Interviewer: What is the target?

Designer: It is the UPF0237 protein FJ280_13245 from Planctomycetota, or possibly one domain of it. The site spans a helix face, the loop before it and a neighbouring strand.

Interviewer: The target sequence is: MSDHKTTQICIVTVTGADRVGIVARLATVMARANVNIVDINQKIMEDYFVMTMAVDIGQAPLDIGQLRKQLDQVGRQMALKITIQDESIFKAMHRV

The starting design, a 64-residue minibinder, is: SEERKERQLETYQRVLNKIKEEPPDEELIKEFEDTMEAFRNGKITEKEFKEGFKKFVEKAEELQ

Structure prediction before any mutation:
Amino acid sequence: MSDHKTTQICIVTVTGADRVGIVARLATVMARANVNIVDINQKIMEDYFVMTMAVDIGQAPLDIGQLRKQLDQVGRQMALKITIQDESIFKAMHRV
Amino acid sequence: SEERKERQLETYQRVLNKIKEEPPDEELIKEFEDTMEAFRNGKITEKEFKEGFKKFVEKAEELQ
Repeated sequence: MSDHKTTQICIVTVTGADRVGIVARLATVMARANVNIVDINQKIMEDYFVMTMAVDIGQAPLDIGQLRKQLDQVGRQMALKITIQDESIFKAMHRV
Repeated sequence: SEERKERQLETYQRVLNKIKEEPPDEELIKEFEDTMEAFRNGKITEKEFKEGFKKFVEKAEELQ
């Protein structure tokens, strides 16, 4: 019964020129990797697209480093800056 | 649980809404809306729901 939780939340941040298909492309990466999307927020800042996506990789067959590599490739293909960080880093912060 | 399912549906509705802002085929949107309703009503499993989402976003990517 000592079942271990299989949740690992990562925060994906995307910035770059606003263009058609960014959300669909990123959602496709997540779906193909069996990564669950937990939350999505987006803002358009002048000429730039800014989005955060919270994802759960706990049930995925890849780790955060492998997902980062796939996201880096999307970033190169679409001229976007994409970063990913484990949520635990954000939860350790008390202020902001 | 039913609460977890509803939170999941709310999240995927937000993803759908973002994709709809750059409108793909109206038929594609309806297809995924039907998939969400089937999942809500217990007609398909979570695995089947996620497979439907994958097909939806792959097609949306192709059209956008």

How do they meet?

Designer: The binder's first helix lies along the target strand, N36 to Q42, and its third helix rests on the target helix, V23 to R32. All structures and effects here come from computation, not from experiment. Each mutant is made from and compared with the template, meaning the best design so far.

Interviewer: Does E to D at position 58 outperform the template?

Designer: No, it is predicted to underperform. E58, in the binder's third helix, lies against target R32 and forms a salt bridge with it. The shorter aspartate keeps the bridge but loses the packing. Nearby, binder K54 and V57 also lose contacts with the target helix, which small gains along the strand apparently do not offset.

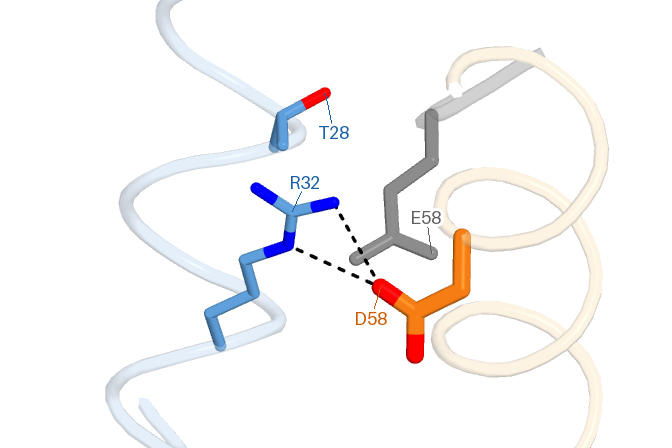
E to D at binder position 58, with the old side chain gray, the new one orange, and target T28 and R32 blue. Only one of the repeated predictions is pictured each time, with dashes for its possible hydrogen bonds; a bond that most other predictions lack is treated as absent in the text.

Interviewer: With K to G at position 50, is binding tighter or looser?

Designer: Much looser, in the prediction. Binder K50, in the third helix, only grazes target N36, and glycine makes no lasting contact. So small a loss hardly explains the result, though glycine's flexibility may destabilize the helix.

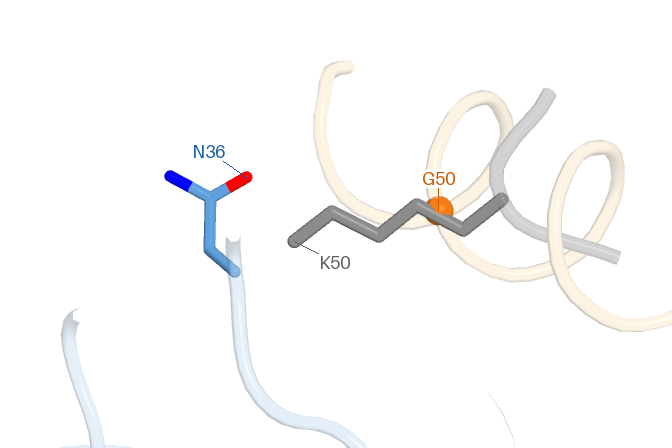
K to G at binder position 50, beside target N36.

Interviewer: Would K to A at position 54 disrupt binding?

Designer: Yes, modelled binding is badly disrupted. Binder K54 rests against target A31 and R32, while alanine scarcely reaches A31. Lysine has a long hydrocarbon stem, and its packing probably matters more than the contact binder K50 gains with target N36.

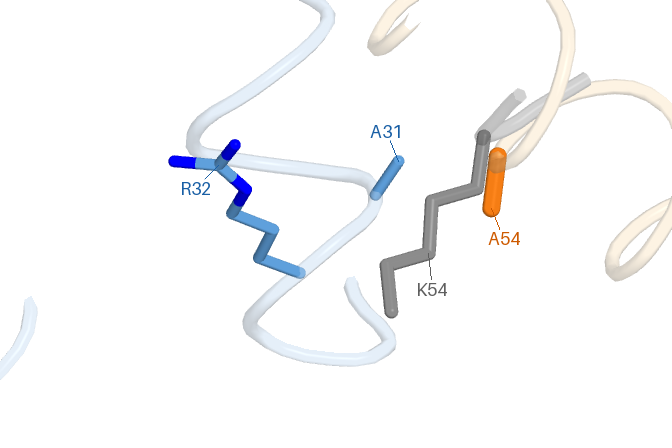
K to A at binder position 54, with target A31 and R32.

Interviewer: Where does K to M at position 50 land relative to the template?

Designer: Below it, by prediction. Methionine settles against target N36, which lysine only brushes, so the contacts do not explain the drop. A polar amide may simply be a poor partner for a greasy side chain.

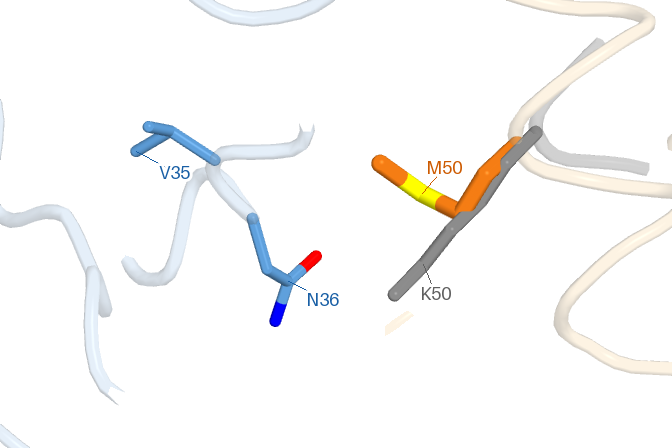
K to M at binder position 50, near target V35 and N36.

Interviewer: Does K to L at position 18 beat the template?

Designer: No, it is expected to do worse. K18, in the binder's first helix, lies against target V23 and Q42. Leucine keeps both and adds target I40, while binder Q64 picks up target G21. The extra packing brings no net benefit, so lysine's charge or reach may count.

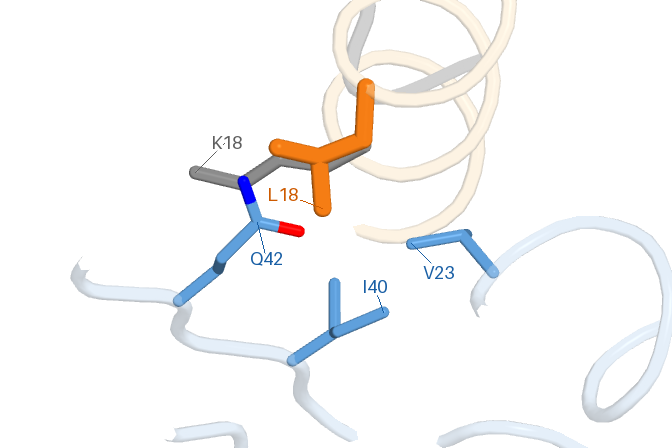
K to L at binder position 18, among target V23, I40 and Q42.

Interviewer: Does N in place of K at position 50 bind more tightly or more loosely?

Designer: More loosely, as modelled. Asparagine is polar but short, and lysine's light touch on target N36 gives way to no stable contact. With glycine and methionine also falling behind, I infer that this position prefers a long, positively charged side chain.

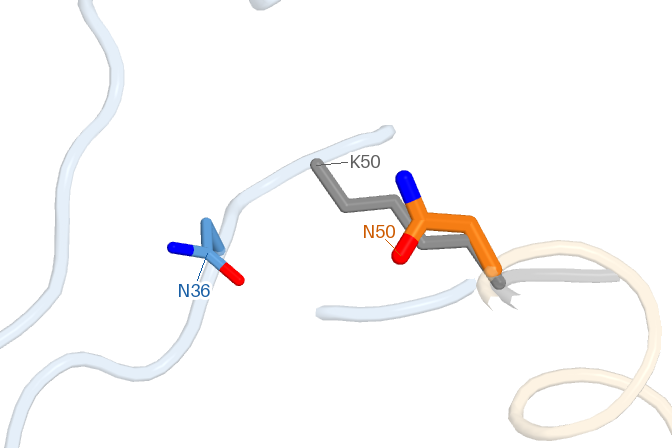
K to N at binder position 50, with target N36.

Interviewer: Would K to E at position 18 disrupt binding?

Designer: Yes, predicted binding weakens. Glutamate keeps the packing against target V23 and Q42 and even adds a hydrogen bond to Q42, so the contacts offer no explanation. Like leucine, it removes a positive charge, which may be the shared cost.

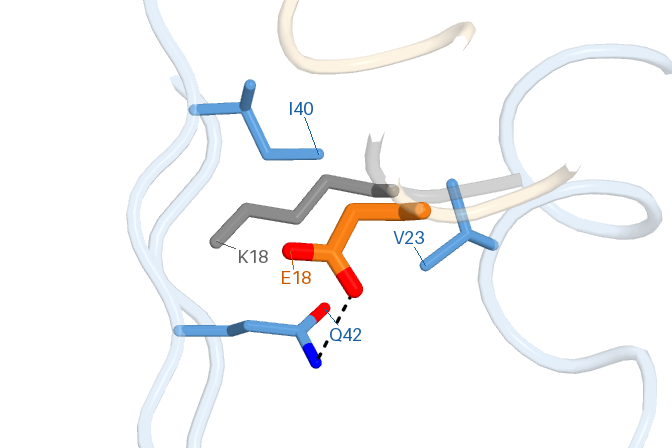
K to E at binder position 18, with target V23, I40 and Q42.

Interviewer: Where does A to W at position 60 land?

Designer: Far below the template, computationally. A60, late in the binder's third helix, just brushes target A24. With tryptophan, the binder cannot be placed reliably on the target. The large ring may not fit between the helices, but there are no trustworthy contacts to confirm that.

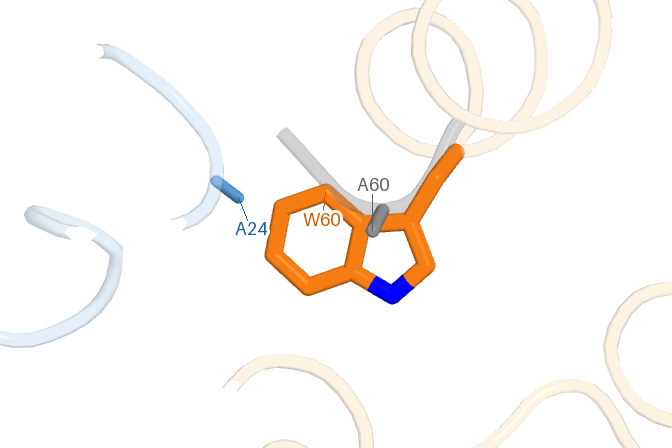
A to W at binder position 60, beside target A24.

Interviewer: Does T to H at position 11 outperform the template?

Designer: No, it is predicted to fall far short. Binder T11 nestles against target I37 and V38 and hydrogen-bonds to the V38 backbone. Histidine keeps the packing but loses that bond. Binder Y12 also loses its bond to the target I37 backbone, and binder F53 its contact with target A27. The bulkier ring probably spoils a close fit along the strand.

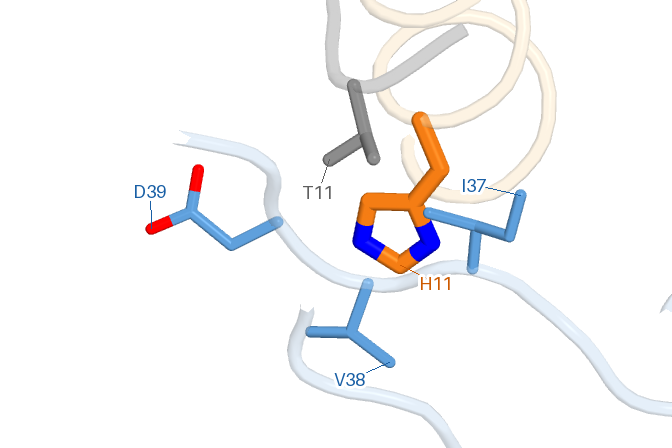
T to H at binder position 11, along target I37, V38 and D39.

Interviewer: Is binding tighter or looser with A to M at position 60?

Designer: Looser, according to the prediction. Alanine skims target A24, whereas methionine finds no steady partner. Binder K50 gains a hydrogen bond and packing with target N36, and binder E61 a salt bridge to target R32, so the contacts leave the drop unexplained. Taken with tryptophan, it suggests this position should stay small.

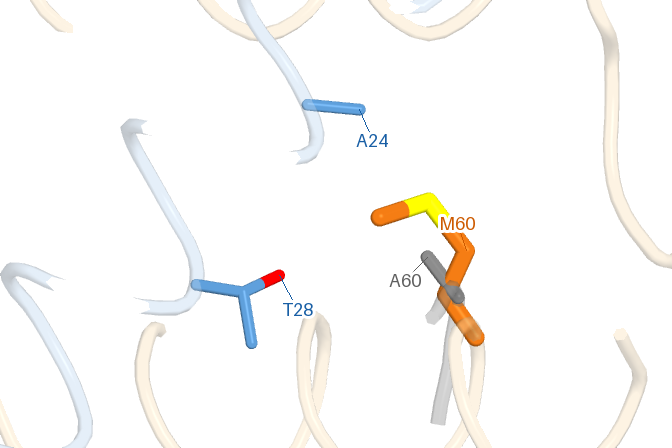
A to M at binder position 60, with target A24 and T28 and the old binder laid onto the new pose.

Interviewer: Would V to L at position 57 disrupt binding?

Designer: Yes, severely, as computed. Binder V57 sits against target A27 and T28, and its backbone hydrogen-bonds to T28. The leucine mutant has no dependable docked arrangement. Where helices approach this closely, even one extra carbon may be too much.

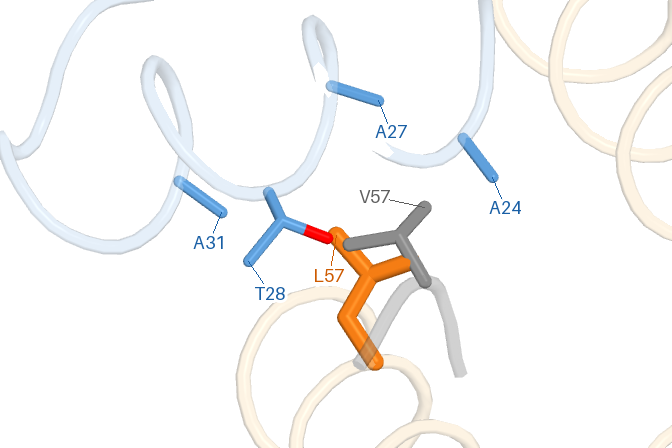
V to L at binder position 57, facing target A24, A27, T28 and A31.

Interviewer: Where does Y to Q at position 12 stand against the template?

Designer: Far below it in predicted binding. Binder Y12 leans on target I37 and hydrogen-bonds to both the I37 backbone and target N36. With glutamine, the binder's placement is uncertain. Glutamine can form hydrogen bonds too, but presumably lacks the reach and flat packing surface needed here.

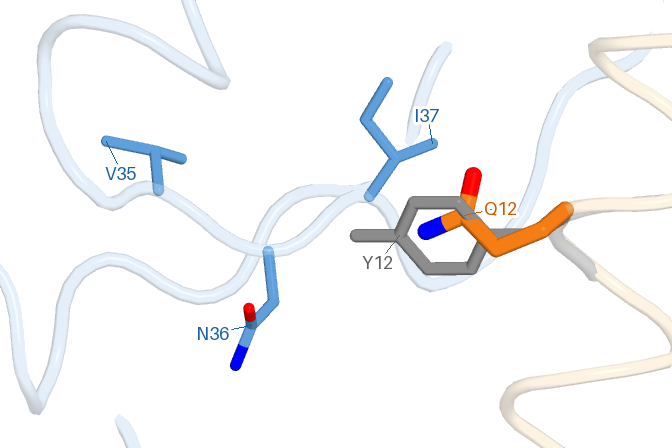
Y to Q at binder position 12, with target V35, N36 and I37.

Interviewer: Does Y to M at position 12 do better than the template?

Designer: No, it is predicted to do far worse, again without a reliable pose. Methionine is hydrophobic but cannot replace tyrosine's hydrogen bonds to target N36 and I37. Together, the two mutants suggest that the strand favors a rigid ring with a polar tip.

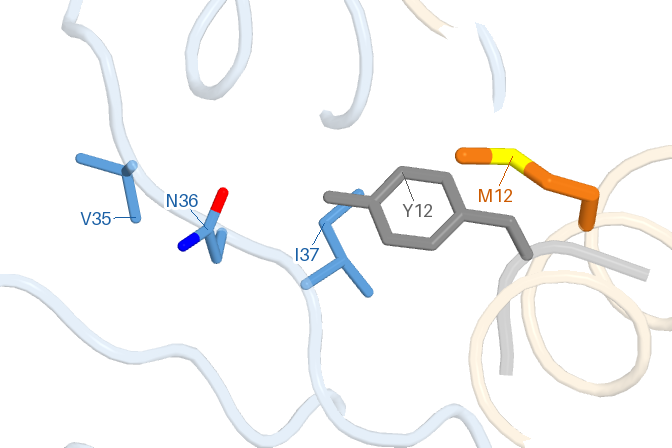
Y to M at binder position 12, near target V35, N36 and I37.

Interviewer: Does R to K at position 14 tighten or loosen binding?

Designer: It tightens predicted binding, and this mutant becomes the template. R14, in the binder's first helix, forms a salt bridge with target D39. Lysine keeps it and also lies against target I40. Its slimmer end plausibly lets the stem meet that hydrophobic side chain while the charges stay paired.

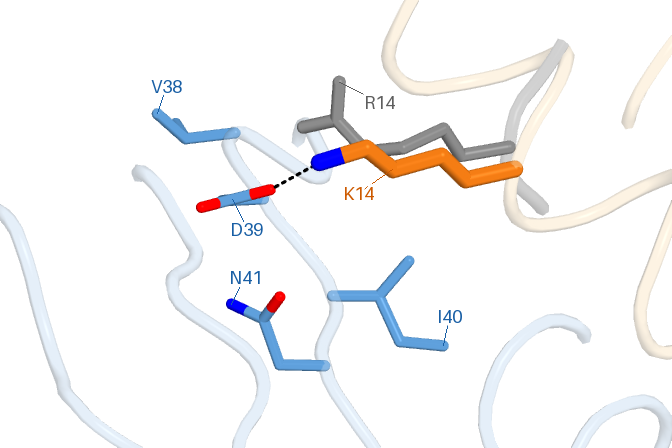
R to K at binder position 14, along target V38, D39, I40 and N41.

Interviewer: On this template, would K to L at position 18 disrupt binding?

Designer: Yes, modelled binding weakens here too. Leucine again adds target I40 to lysine's contacts with V23 and Q42, and binder I19 gains packing against target V23. The contacts still do not explain the loss, but the preference for K18 holds with either residue at binder position 14.

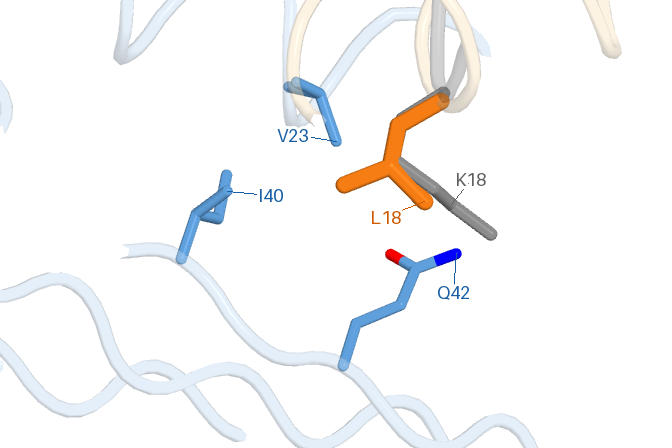
K to L at binder position 18, beside target V23, I40 and Q42.

Interviewer: Where does V to A at position 57 land?

Designer: Below the template, in the prediction. Alanine keeps valine's contacts with target A27 and T28, including the backbone hydrogen bond, and binder I19 gains target V23. Alanine probably fills the space less completely, while leucine may overfill it.

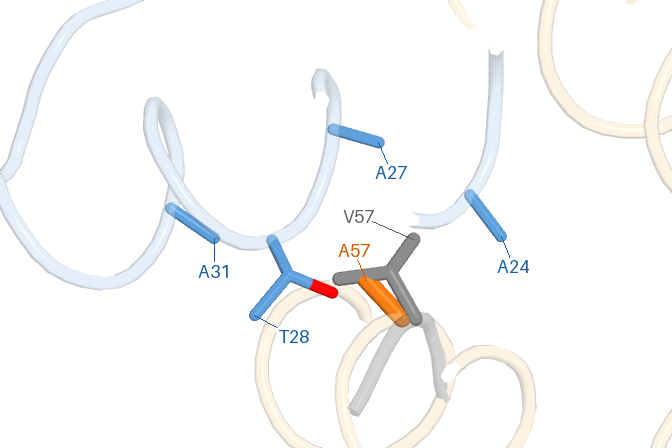
V to A at binder position 57, facing target A24, A27, T28 and A31.

Interviewer: Does K to N at position 14 outperform the template?

Designer: No, it is expected to bind far worse. The salt bridge to target D39 disappears, and the packing against target I40 dwindles to a graze. Asparagine is neutral and short, so it seems to supply neither the charge nor the reach.

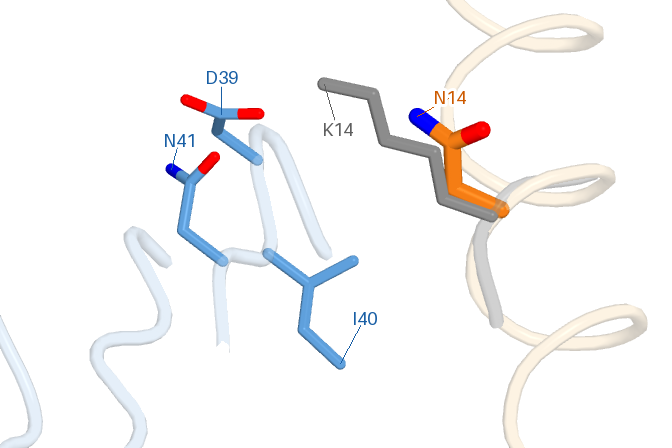
K to N at binder position 14, with target D39, I40 and N41.

Interviewer: Is binding tighter or looser with E to D at position 61?

Designer: Tighter, as computed, so this becomes the template, with K14 retained. In the outgoing template, binder E61 lies against target R25 and T28, with a salt bridge to R25 and a hydrogen bond to T28. Aspartate keeps the R25 contacts and trades T28 for packing against target A24. Meanwhile, target N36 switches its hydrogen bond from binder Y12 to binder K50. The shorter acid may seat the third helix more snugly.

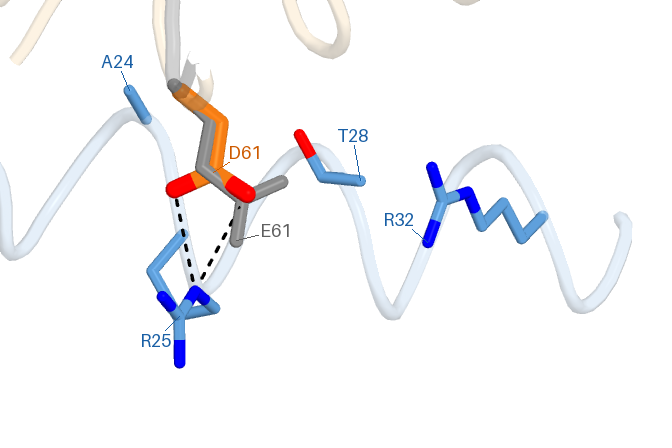
E to D at binder position 61, with target A24, R25, T28 and R32.

Interviewer: Would V to R at position 15 disrupt binding?

Designer: Yes, predicted binding suffers greatly. V15, in the binder's first helix, sits against target I37 and I40, and the arginine mutant yields no convincing pose. A large charged group is probably hard to accommodate against those hydrophobic side chains.

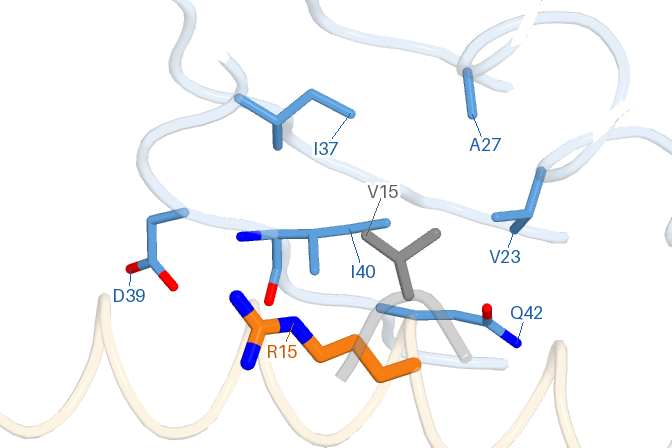
V to R at binder position 15, with the mutant laid onto the earlier design's pose and target V23, A27, I37, D39, I40 and Q42 drawn.

Interviewer: Which design is best overall?

Designer: The one combining R to K at position 14 with E to D at position 61. It is predicted to bind far better than the start, and its interface is modelled with confidence.

Its sequence is: SEERKERQLETYQKVLNKIKEEPPDEELIKEFEDTMEAFRNGKITEKEFKEGFKKFVEKADELQ

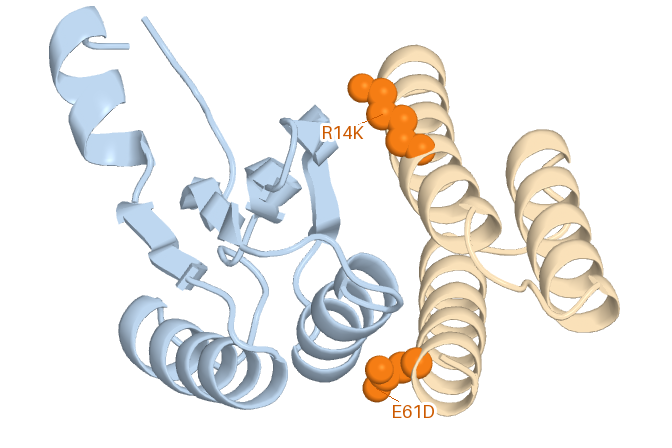
The whole final complex, with the target pale blue, the binder pale orange, and the changed binder side chains, K14 and D61, as orange spheres.

Interviewer: What does this target want from a binder?

Designer: Along the target strand, the predictions favor hydroxyl-bearing side chains that can reach its backbone: binder T11 for target V38, and binder Y12 for target I37. Beside them, they favor a compact hydrophobic valine at position 15 against target I37 and I40, and a lysine at 14 that both pairs with target D39 and touches I40.

Against the target helix, they favor valine's size at binder position 57 and a small alanine at 60. Binder F53 spans helix and strand, though no mutant tests it. The target arginines suit acids of different lengths: glutamate at binder position 58 for R32, and aspartate at 61 for R25. Lysine is preferred at binder positions 18, 50 and 54 over every replacement tried.

The predictions argue against extra bulk where the helices meet, a large charged residue on the isoleucine patch, and giving up the backbone hydrogen bonds or the salt bridge to target D39. They also caution against trusting an added contact when it costs one of those lysines.